The target was a STAS domain-containing protein from Streptomyces: MTTSPDAEPHAASPSPGPRRTVRLALTGDLDHDTCGDLLRQVRLALREHEGAEELRLDCGELGAVDSMGLSTLLQIHREACRDGIGFRLDDIGPVLKRLLDLTGTYEHLHASQGPTTAADGQHP

The starting binder was an antibody Fv, with each chain numbered sequentially: VH: EVKLDETGGGLVQPGRPMKLSCVASGFTFSRFNINWVRQSPEKGLEWVAQIYNPGLKYETYYSDSVKGRFTISRDDSKSSVYLQMNNLRAEDMGIYYCTSKGRKNFYWGQGTLVTVSA VL: DVVMTQTPLSLPVSLGDQASISCRSSQSLDEDDGYIELHWYLQKPGQSPKLLIYKGSNRASGVPDRFSGSGSGTDFTLKISRVEAEDLGVYFCSQSDEDTPTFGGGTKLEIK

The two are predicted to dock like this:
Amino acid sequence: MTTSPDAEPHAASPSPGPRRTVRLALTGDLDHDTCGDLLRQVRLALREHEGAEELRLDCGELGAVDSMGLSTLLQIHREACRDGIGFRLDDIGPVLKRLLDLTGTYEHLHASQGPTTAADGQHP
Amino acid sequence: EVKLDETGGGLVQPGRPMKLSCVASGFTFSRFNINWVRQSPEKGLEWVAQIYNPGLKYETYYSDSVKGRFTISRDDSKSSVYLQMNNLRAEDMGIYYCTSKGRKNFYWGQGTLVTVSA
Amino acid sequence: DVVMTQTPLSLPVSLGDQASISCRSSQSLDEDDGYIELHWYLQKPGQSPKLLIYKGSNRASGVPDRFSGSGSGTDFTLKISRVEAEDLGVYFCSQSDEDTPTFGGGTKLEIK
Repeated sequence: MTTSPDAEPHAASPSPGPRRTVRLALTGDLDHDTCGDLLRQVRLALREHEGAEELRLDCGELGAVDSMGLSTLLQIHREACRDGIGFRLDDIGPVLKRLLDLTGTYEHLHASQGPTTAADGQHP
Repeated sequence: EVKLDETGGGLVQPGRPMKLSCVASGFTFSRFNINWVRQSPEKGLEWVAQIYNPGLKYETYYSDSVKGRFTISRDDSKSSVYLQMNNLRAEDMGIYYCTSKGRKNFYWGQGTLVTVSA
Repeated sequence: DVVMTQTPLSLPVSLGDQASISCRSSQSLDEDDGYIELHWYLQKPGQSPKLLIYKGSNRASGVPDRFSGSGSGTDFTLKISRVEAEDLGVYFCSQSDEDTPTFGGGTKLEIK
């Protein structure tokens, strides 16, 4: 059930621990036309959820990502880490995964999750 | 309850080393960036060093006055941060605070006094 | 480095007065995202600094509403609408960024 994650955090059920997760769904292309709106949306969501401990961006319906889009993901990651908020990209499609691997950014974007996830996937 | 406890201060002769420690509790230490800040009557509050969390690859930064002499490190499994101070000088004297910064939570320890005297 | 200049260095007041402390930065602290990494601390005698105002104007937990922060660019102000005895001590402004946080020299709030 309870349903799949959605674009906005819900308080539908209590978490078993103190963690709070803000989840935003990414839809459409992430490029110079849309990256500013995404950054604004993330900042607002985190402000509205002052107890947030983790930010997850659901990439299942994400379209193309250009260099501005990647830079925006990196900026979001940096801002989250700077404020002590974990960062995760969920449901990464194969095209985005290849982009992240080719640019060497996959492990960087997942480093805040601890060594048992992103660090174990570090490429030689 | 959030707590930062600094230890390791004391009297040291010029040119000698000293290591400070800071143990944290009451928050998720591995998500936070940690600073050392010192305070003296002559210079007031003075940032010394910073170490980032693993999401920012544990990057470190130092003020010019300590670069090359001081080393900041952390052990997240012990919720601890360290400041190795080599070749101490009179101008390094002061109260050293361990601090952390999050979105709206800025925590300071009680400080540990470093006295540099012949 | 960003130099933070506070005025006045000493601010004598009577209890119940309004107090105003100024902080000026050597370069603009305005961020593209609308955040201002400017913070205010109070240090009471024998204690470590404690956060009062973060990111320009946000009161830290437990801070009374008689404290307010404002400003942008290079000019920032902390106001206390009615000074109480517990407000006495030294006030510091600080800027923080990823690399080189710096602090103002302090303003001592004391009884006339």

The site centred on the target's helices around Arg47 and Arg82. The heavy-chain loops lay along target Arg78 to Gly86 and reached toward Glu50, while the light chain faced the charged residues Arg43, Arg47, Arg82 and Asp83. All structures and outcomes here came from a prediction model, and real binding may differ.

The first step changed light-chain Ser96 to Asp, and the model put it about level with the starting design, which remained the current lead. Neither side chain kept hold of the target. The pose shifted and heavy-chain Lys104 lost its salt bridge to target Glu50, at little apparent cost.

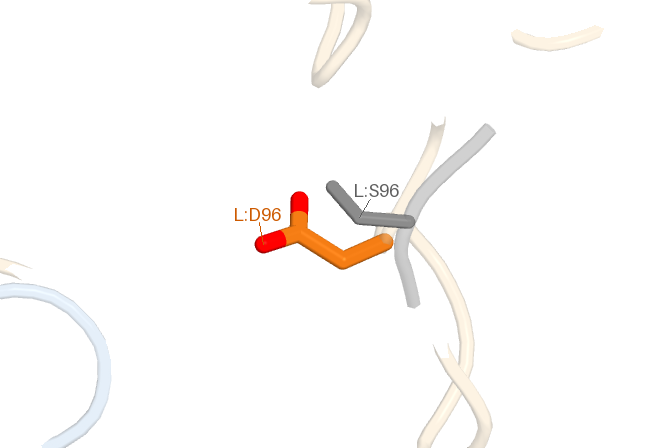
Light-chain Ser96 to Asp, with no target residue near enough to draw; close-ups show old side chains in gray, new ones in orange and the target in blue. Dashes in these pictures mark polar contacts in a single prediction; some don't hold up in repeat predictions, and the text doesn't count them.

Heavy-chain Arg103 to Leu gave superior predicted binding and became the current lead. Arginine had hydrogen-bonded to the target backbone at Leu46, His49 and Glu50. Leucine instead nestled against target Leu46, Asp83 and Ile85, making a backbone hydrogen bond with Asp83, and that partly hydrophobic patch probably suited it better. The pose also shifted, and heavy-chain Lys101 gained a salt bridge to target Asp83.

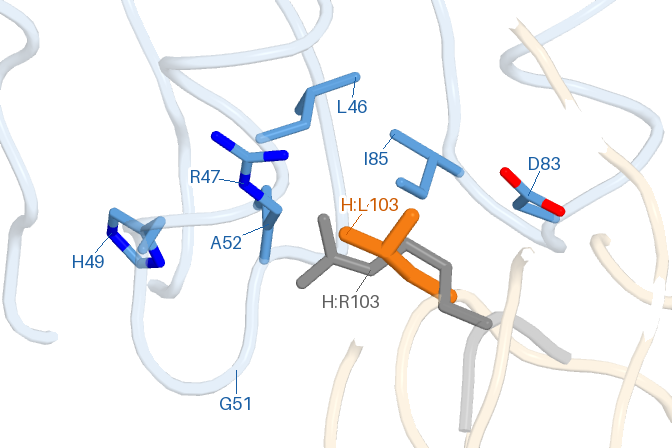
Heavy-chain Arg103 to Leu, near target Leu46, His49, Asp83 and Ile85.

Owing to heavy-chain Leu103 to Val and light-chain Tyr35 to Phe, the modelled complex weakened, and both were dropped. The variant could not be placed reliably. Valine may have been too short for the patch leucine filled, but the tyrosine resting against target Arg43 and Glu79 also lost its hydroxyl.

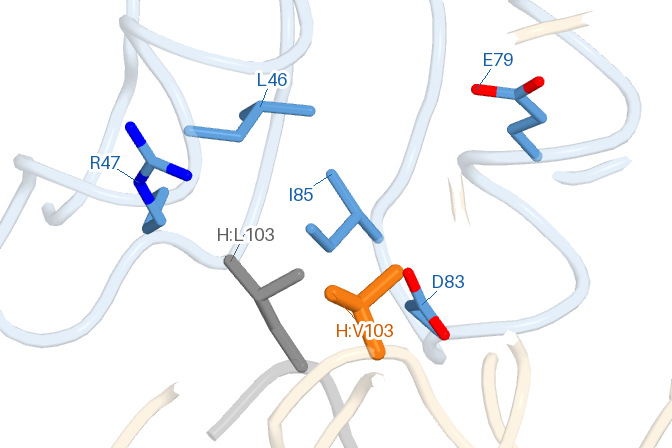
Heavy-chain Leu103 to Val, overlaid on the earlier pose near target Leu46, Asp83 and Ile85.

With heavy-chain Asn33 to Lys and Gly102 to Ala in place, the binder was predicted to fall far short of the current lead. The original residues had only grazed target Cys81, Arg82 and Asp83. Extra bulk, or a positive charge near Arg82, might have interfered, but there was no trustworthy pose to check.

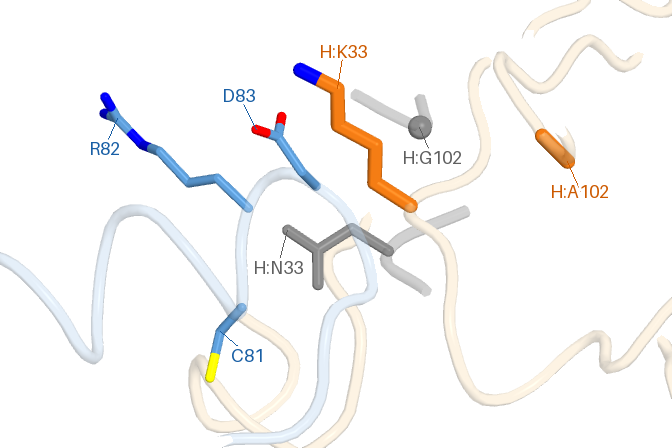
Heavy-chain Asn33 to Lys and Gly102 to Ala, near target Cys81, Arg82 and Asp83.

For heavy-chain Thr28 to Asn and Lys101 to Arg, predicted binding improved, and both were kept. Asn28 gave up a faint contact with target Glu53. Arg101 preserved the salt bridge to target Asp83 and also leaned against Arg82. Arginines can stack despite their like charges, which may have helped, though neither edit was tried alone.

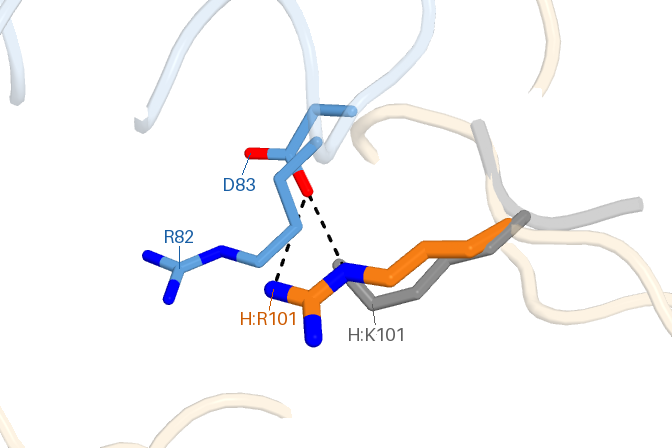
Heavy-chain Lys101 to Arg, beside target Arg82 and Asp83.

Heavy-chain Gly55 to Leu with light-chain Glu37 to Gln was expected to come out far behind the current lead. Leucine pressed against target Cys81 and Gly84, while neutral glutamine lost glutamate's salt bridge to Arg82. The pose moved, and heavy-chain Leu103 left target Leu46. Crowding, the missing charge or both could have been responsible.

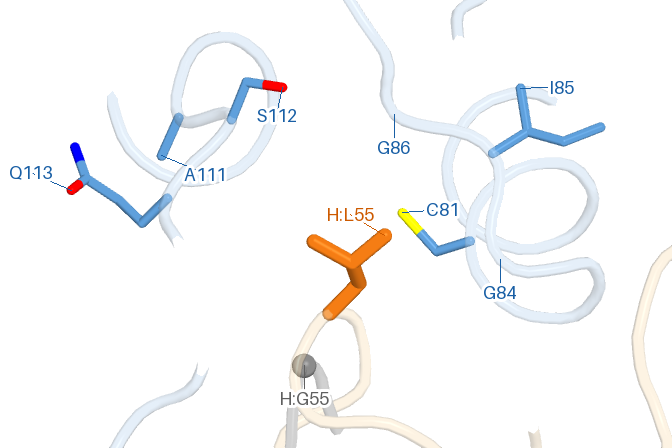
Heavy-chain Gly55 to Leu, near target Cys81, Gly84 and Ala111.

The next variant combined heavy-chain Arg101 to Trp with light-chain Tyr35 to Lys, and its computed binding was inferior. Tryptophan could not replace the salt bridge to target Asp83, and lysine merely brushed Arg43, where tyrosine had packed. Light-chain Glu37 also lost its bridge to target Arg82. Both edits were discarded.

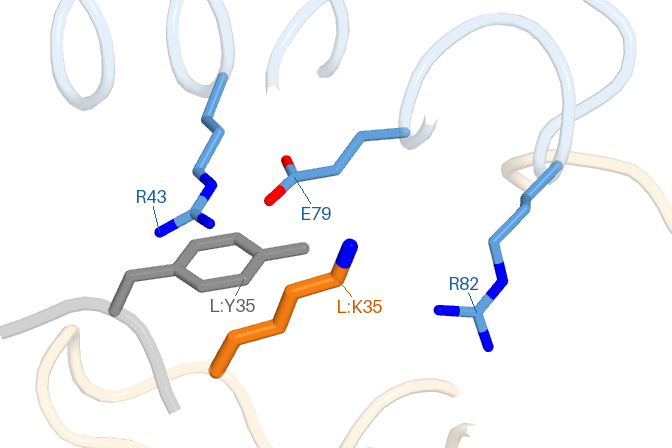
Light-chain Tyr35 to Lys, near target Arg43, Glu79 and Arg82.

With light-chain Asp33 to Met and Glu37 to Ile, the modelled complex weakened sharply, so the current lead stood. Methionine settled against target Leu39 and Arg43, and isoleucine found no lasting partner. Salt bridges to target Arg43 and Arg82 disappeared, and hydrophobic side chains were probably poor substitutes on so charged a surface.

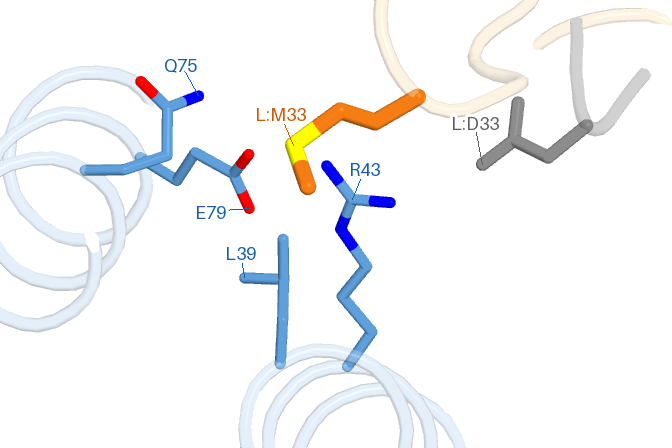
Light-chain Asp33 to Met near target Leu39 and Arg43, with the old binder overlaid on the new pose.

Light-chain Asp33 to Asn, on its own, roughly matched the current lead in the prediction and was not adopted at this step. Asparagine lost the salt bridge to target Arg43 and only skimmed Arg40 and Arg47. That bridge therefore looked dispensable, which pointed to the methionine or the loss of light-chain Glu37 as the previous step's problem.

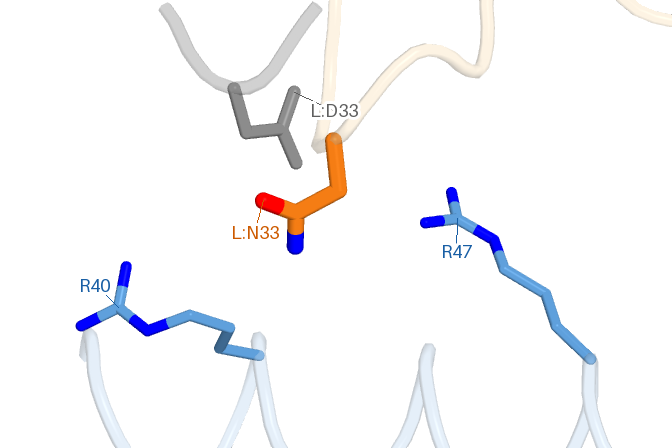
Light-chain Asp33 to Asn near target Arg40 and Arg47, with the old binder overlaid on the new pose.

When heavy-chain Lys57 to Phe joined light-chain Asp33 to Asn, predicted binding improved, and the pair was carried forward. Lysine had made no lasting contact in the current lead, whereas phenylalanine lay against target His108 and Ala111. Since the asparagine alone had changed little, the gain most likely came from the ring covering this patch.

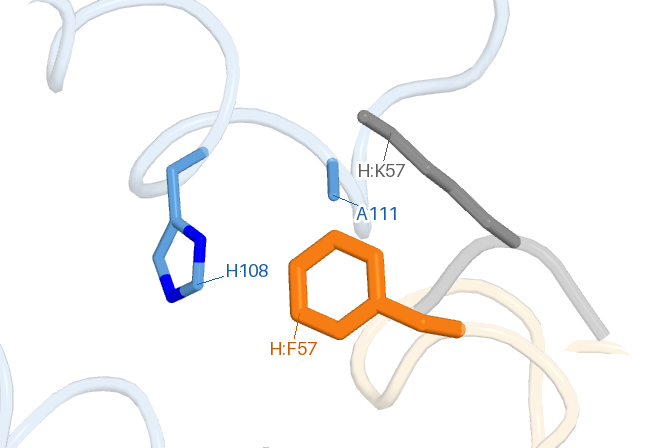
Heavy-chain Lys57 to Phe, against target His108 and Ala111.

Heavy-chain Arg31 to Pro was predicted to come out behind the current lead. Arginine had rested on target Gly84 and Gly86 and hydrogen-bonded to the backbone of Ser112. Proline kept only the Gly84 contact, presumably because it lacked the reach and could donate no hydrogen bond. Arginine stayed.

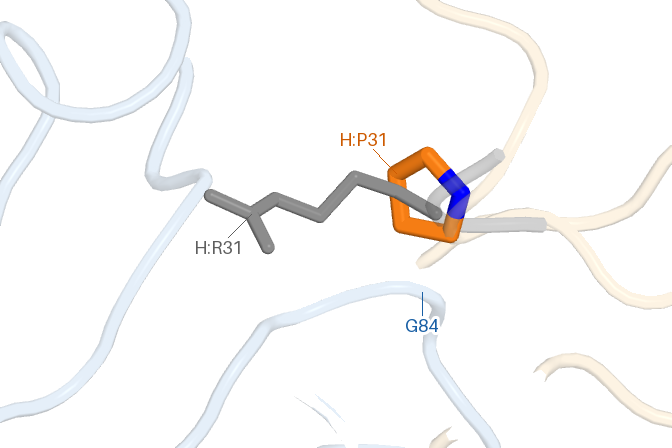
Heavy-chain Arg31 to Pro beside target Gly84, with the old binder overlaid on the new pose.

Heavy-chain Phe32 to His, light-chain Tyr35 to Glu and light-chain Asp97 to Ser together gave superior computed binding and formed the new current lead. His32 lost phenylalanine's contact with target Gly84, and Ser97 came lightly against Arg82. Glu35 traded packing on target Arg47 for Arg43, a complementary charge, but also sat near acidic Glu79 and Asp83. Elsewhere, heavy-chain Asn28 and Arg31 gained hydrogen bonds to target Glu53. These mixed changes singled out no one edit.

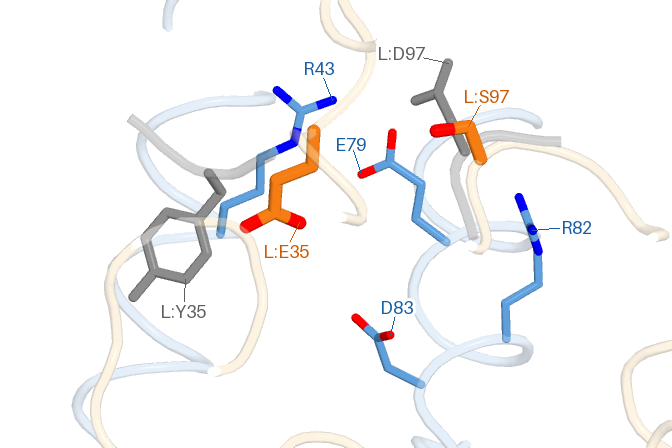
Light-chain Tyr35 to Glu and Asp97 to Ser near target Arg43, Glu79, Arg82 and Asp83, with the old binder overlaid on the new pose.

Owing to heavy-chain Pro54 to Lys and light-chain Gly34 to Glu, the modelled complex strengthened, and both were retained. Proline had just grazed target Ala111, but lysine reached the backbone of Gln113 and Pro115 with hydrogen bonds, while Glu34 only brushed Arg43. Heavy-chain Tyr58 also met target His123. A better grip on the target's C-terminal tail was a plausible reason, though the edits were not separated.

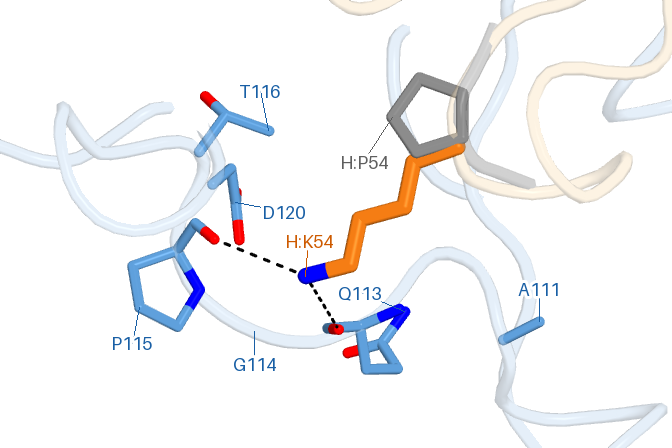
Heavy-chain Pro54 to Lys, near target Ala111, Gln113 and Pro115.

With heavy-chain Tyr58 to Leu, the binder was predicted to trail the current lead badly, and the edit was dropped. Leucine lost the contact with target His123, the pose shifted, and hydrogen bonds to target Glu53, Arg82 and Ser112 went too. The aromatic ring appeared to steady much more than its immediate neighbour.

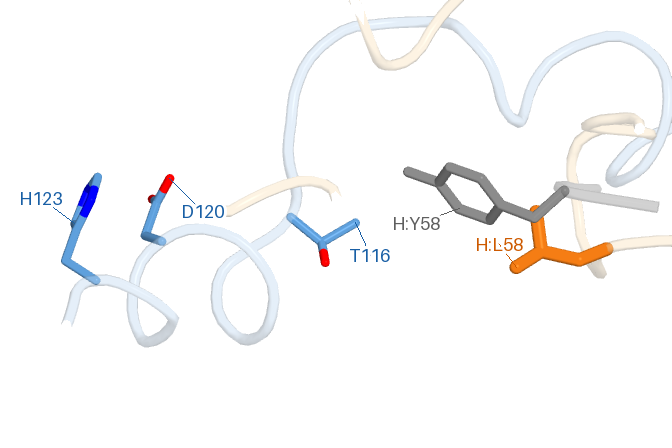
Heavy-chain Tyr58 to Leu, near target Thr116, Asp120 and His123.

For heavy-chain Ile51 to Thr, predicted binding was about unchanged, and isoleucine stayed. It had only skirted target His123 and Pro124, so threonine had little to lose there. Light-chain Glu35 also lost a salt bridge to target Arg47 without evident harm.

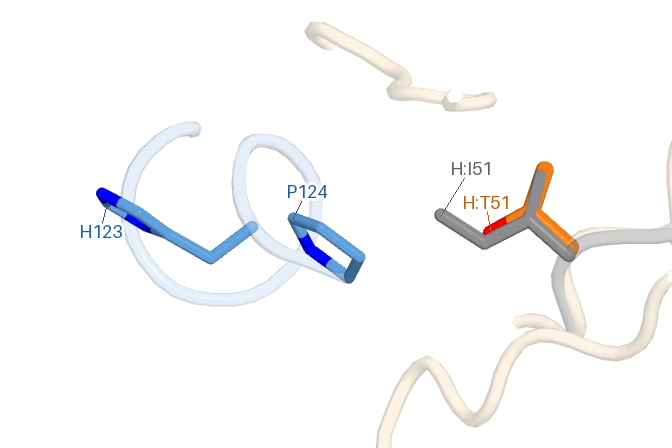
Heavy-chain Ile51 to Thr, near target His123 and Pro124.

Heavy-chain Ser30 to Ala with Gly55 to Ile was expected to come out far behind, and neither was kept. Alanine lost serine's contact with target Thr116, and glycine's backbone hydrogen bond to His77 gave way to glancing contacts. The pose shifted, pulling heavy-chain Tyr52 off target Arg82. As with leucine earlier, bulk at position 55 may have distorted the loop, although each replacement came with another edit.

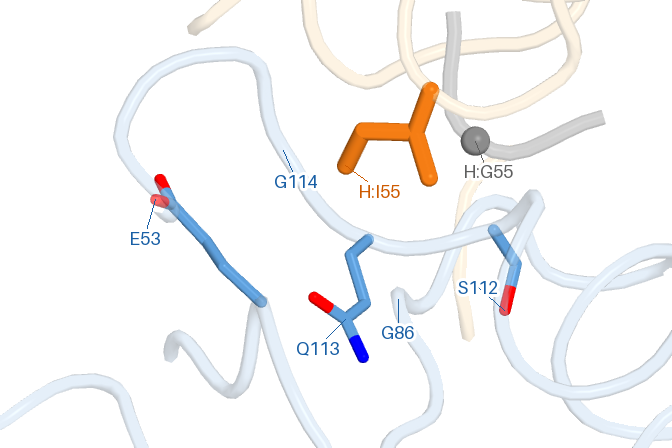
Heavy-chain Gly55 to Ile near target Glu53, Gly86 and Gln113, with the old binder overlaid on the new pose.

The best design overall was the one that gained heavy-chain Lys54 and light-chain Glu34. It had a confidently modelled interface and far better predicted binding than the start: VH: EVKLDETGGGLVQPGRPMKLSCVASGFNFSRHNINWVRQSPEKGLEWVAQIYNKGLFYETYYSDSVKGRFTISRDDSKSSVYLQMNNLRAEDMGIYYCTSRGLKNFYWGQGTLVTVSA VL: DVVMTQTPLSLPVSLGDQASISCRSSQSLDEDNEEIELHWYLQKPGQSPKLLIYKGSNRASGVPDRFSGSGSGTDFTLKISRVEAEDLGVYFCSQSSEDTPTFGGGTKLEIK

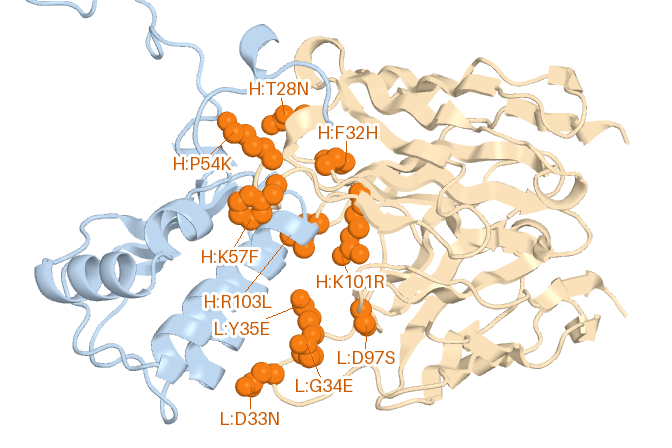
The final complex, with the target in pale blue, the binder in pale orange and side chains changed from the start as orange spheres.

For this target, the predictions favored hydrophobic packing at selected spots within a polar interface. On the heavy chain, that meant leucine at 103 against target Leu46 and Ile85, phenylalanine at 57 over His108 and Ala111, and tyrosine at 58 against His123. They also favored long, basic heavy-chain side chains: Arg31 reaching the target backbone at Glu53 and Ser112 and, less certainly, Arg101 pairing with Asp83 and Lys54 holding the tail. That tail may be flexible, so its contacts deserve extra caution.

On the light chain, the predictions favored polar or acidic residues facing the target's arginines, such as Asn33, Glu35 and Glu37, though not every salt bridge mattered. The clearest edits to avoid were proline at heavy-chain 31 and leucine at heavy-chain 58. Paired edits also cautioned against enlarging heavy-chain Asn33, Gly55 or Gly102, shortening heavy-chain Leu103, or removing the charge at heavy-chain 101 or light-chain 37.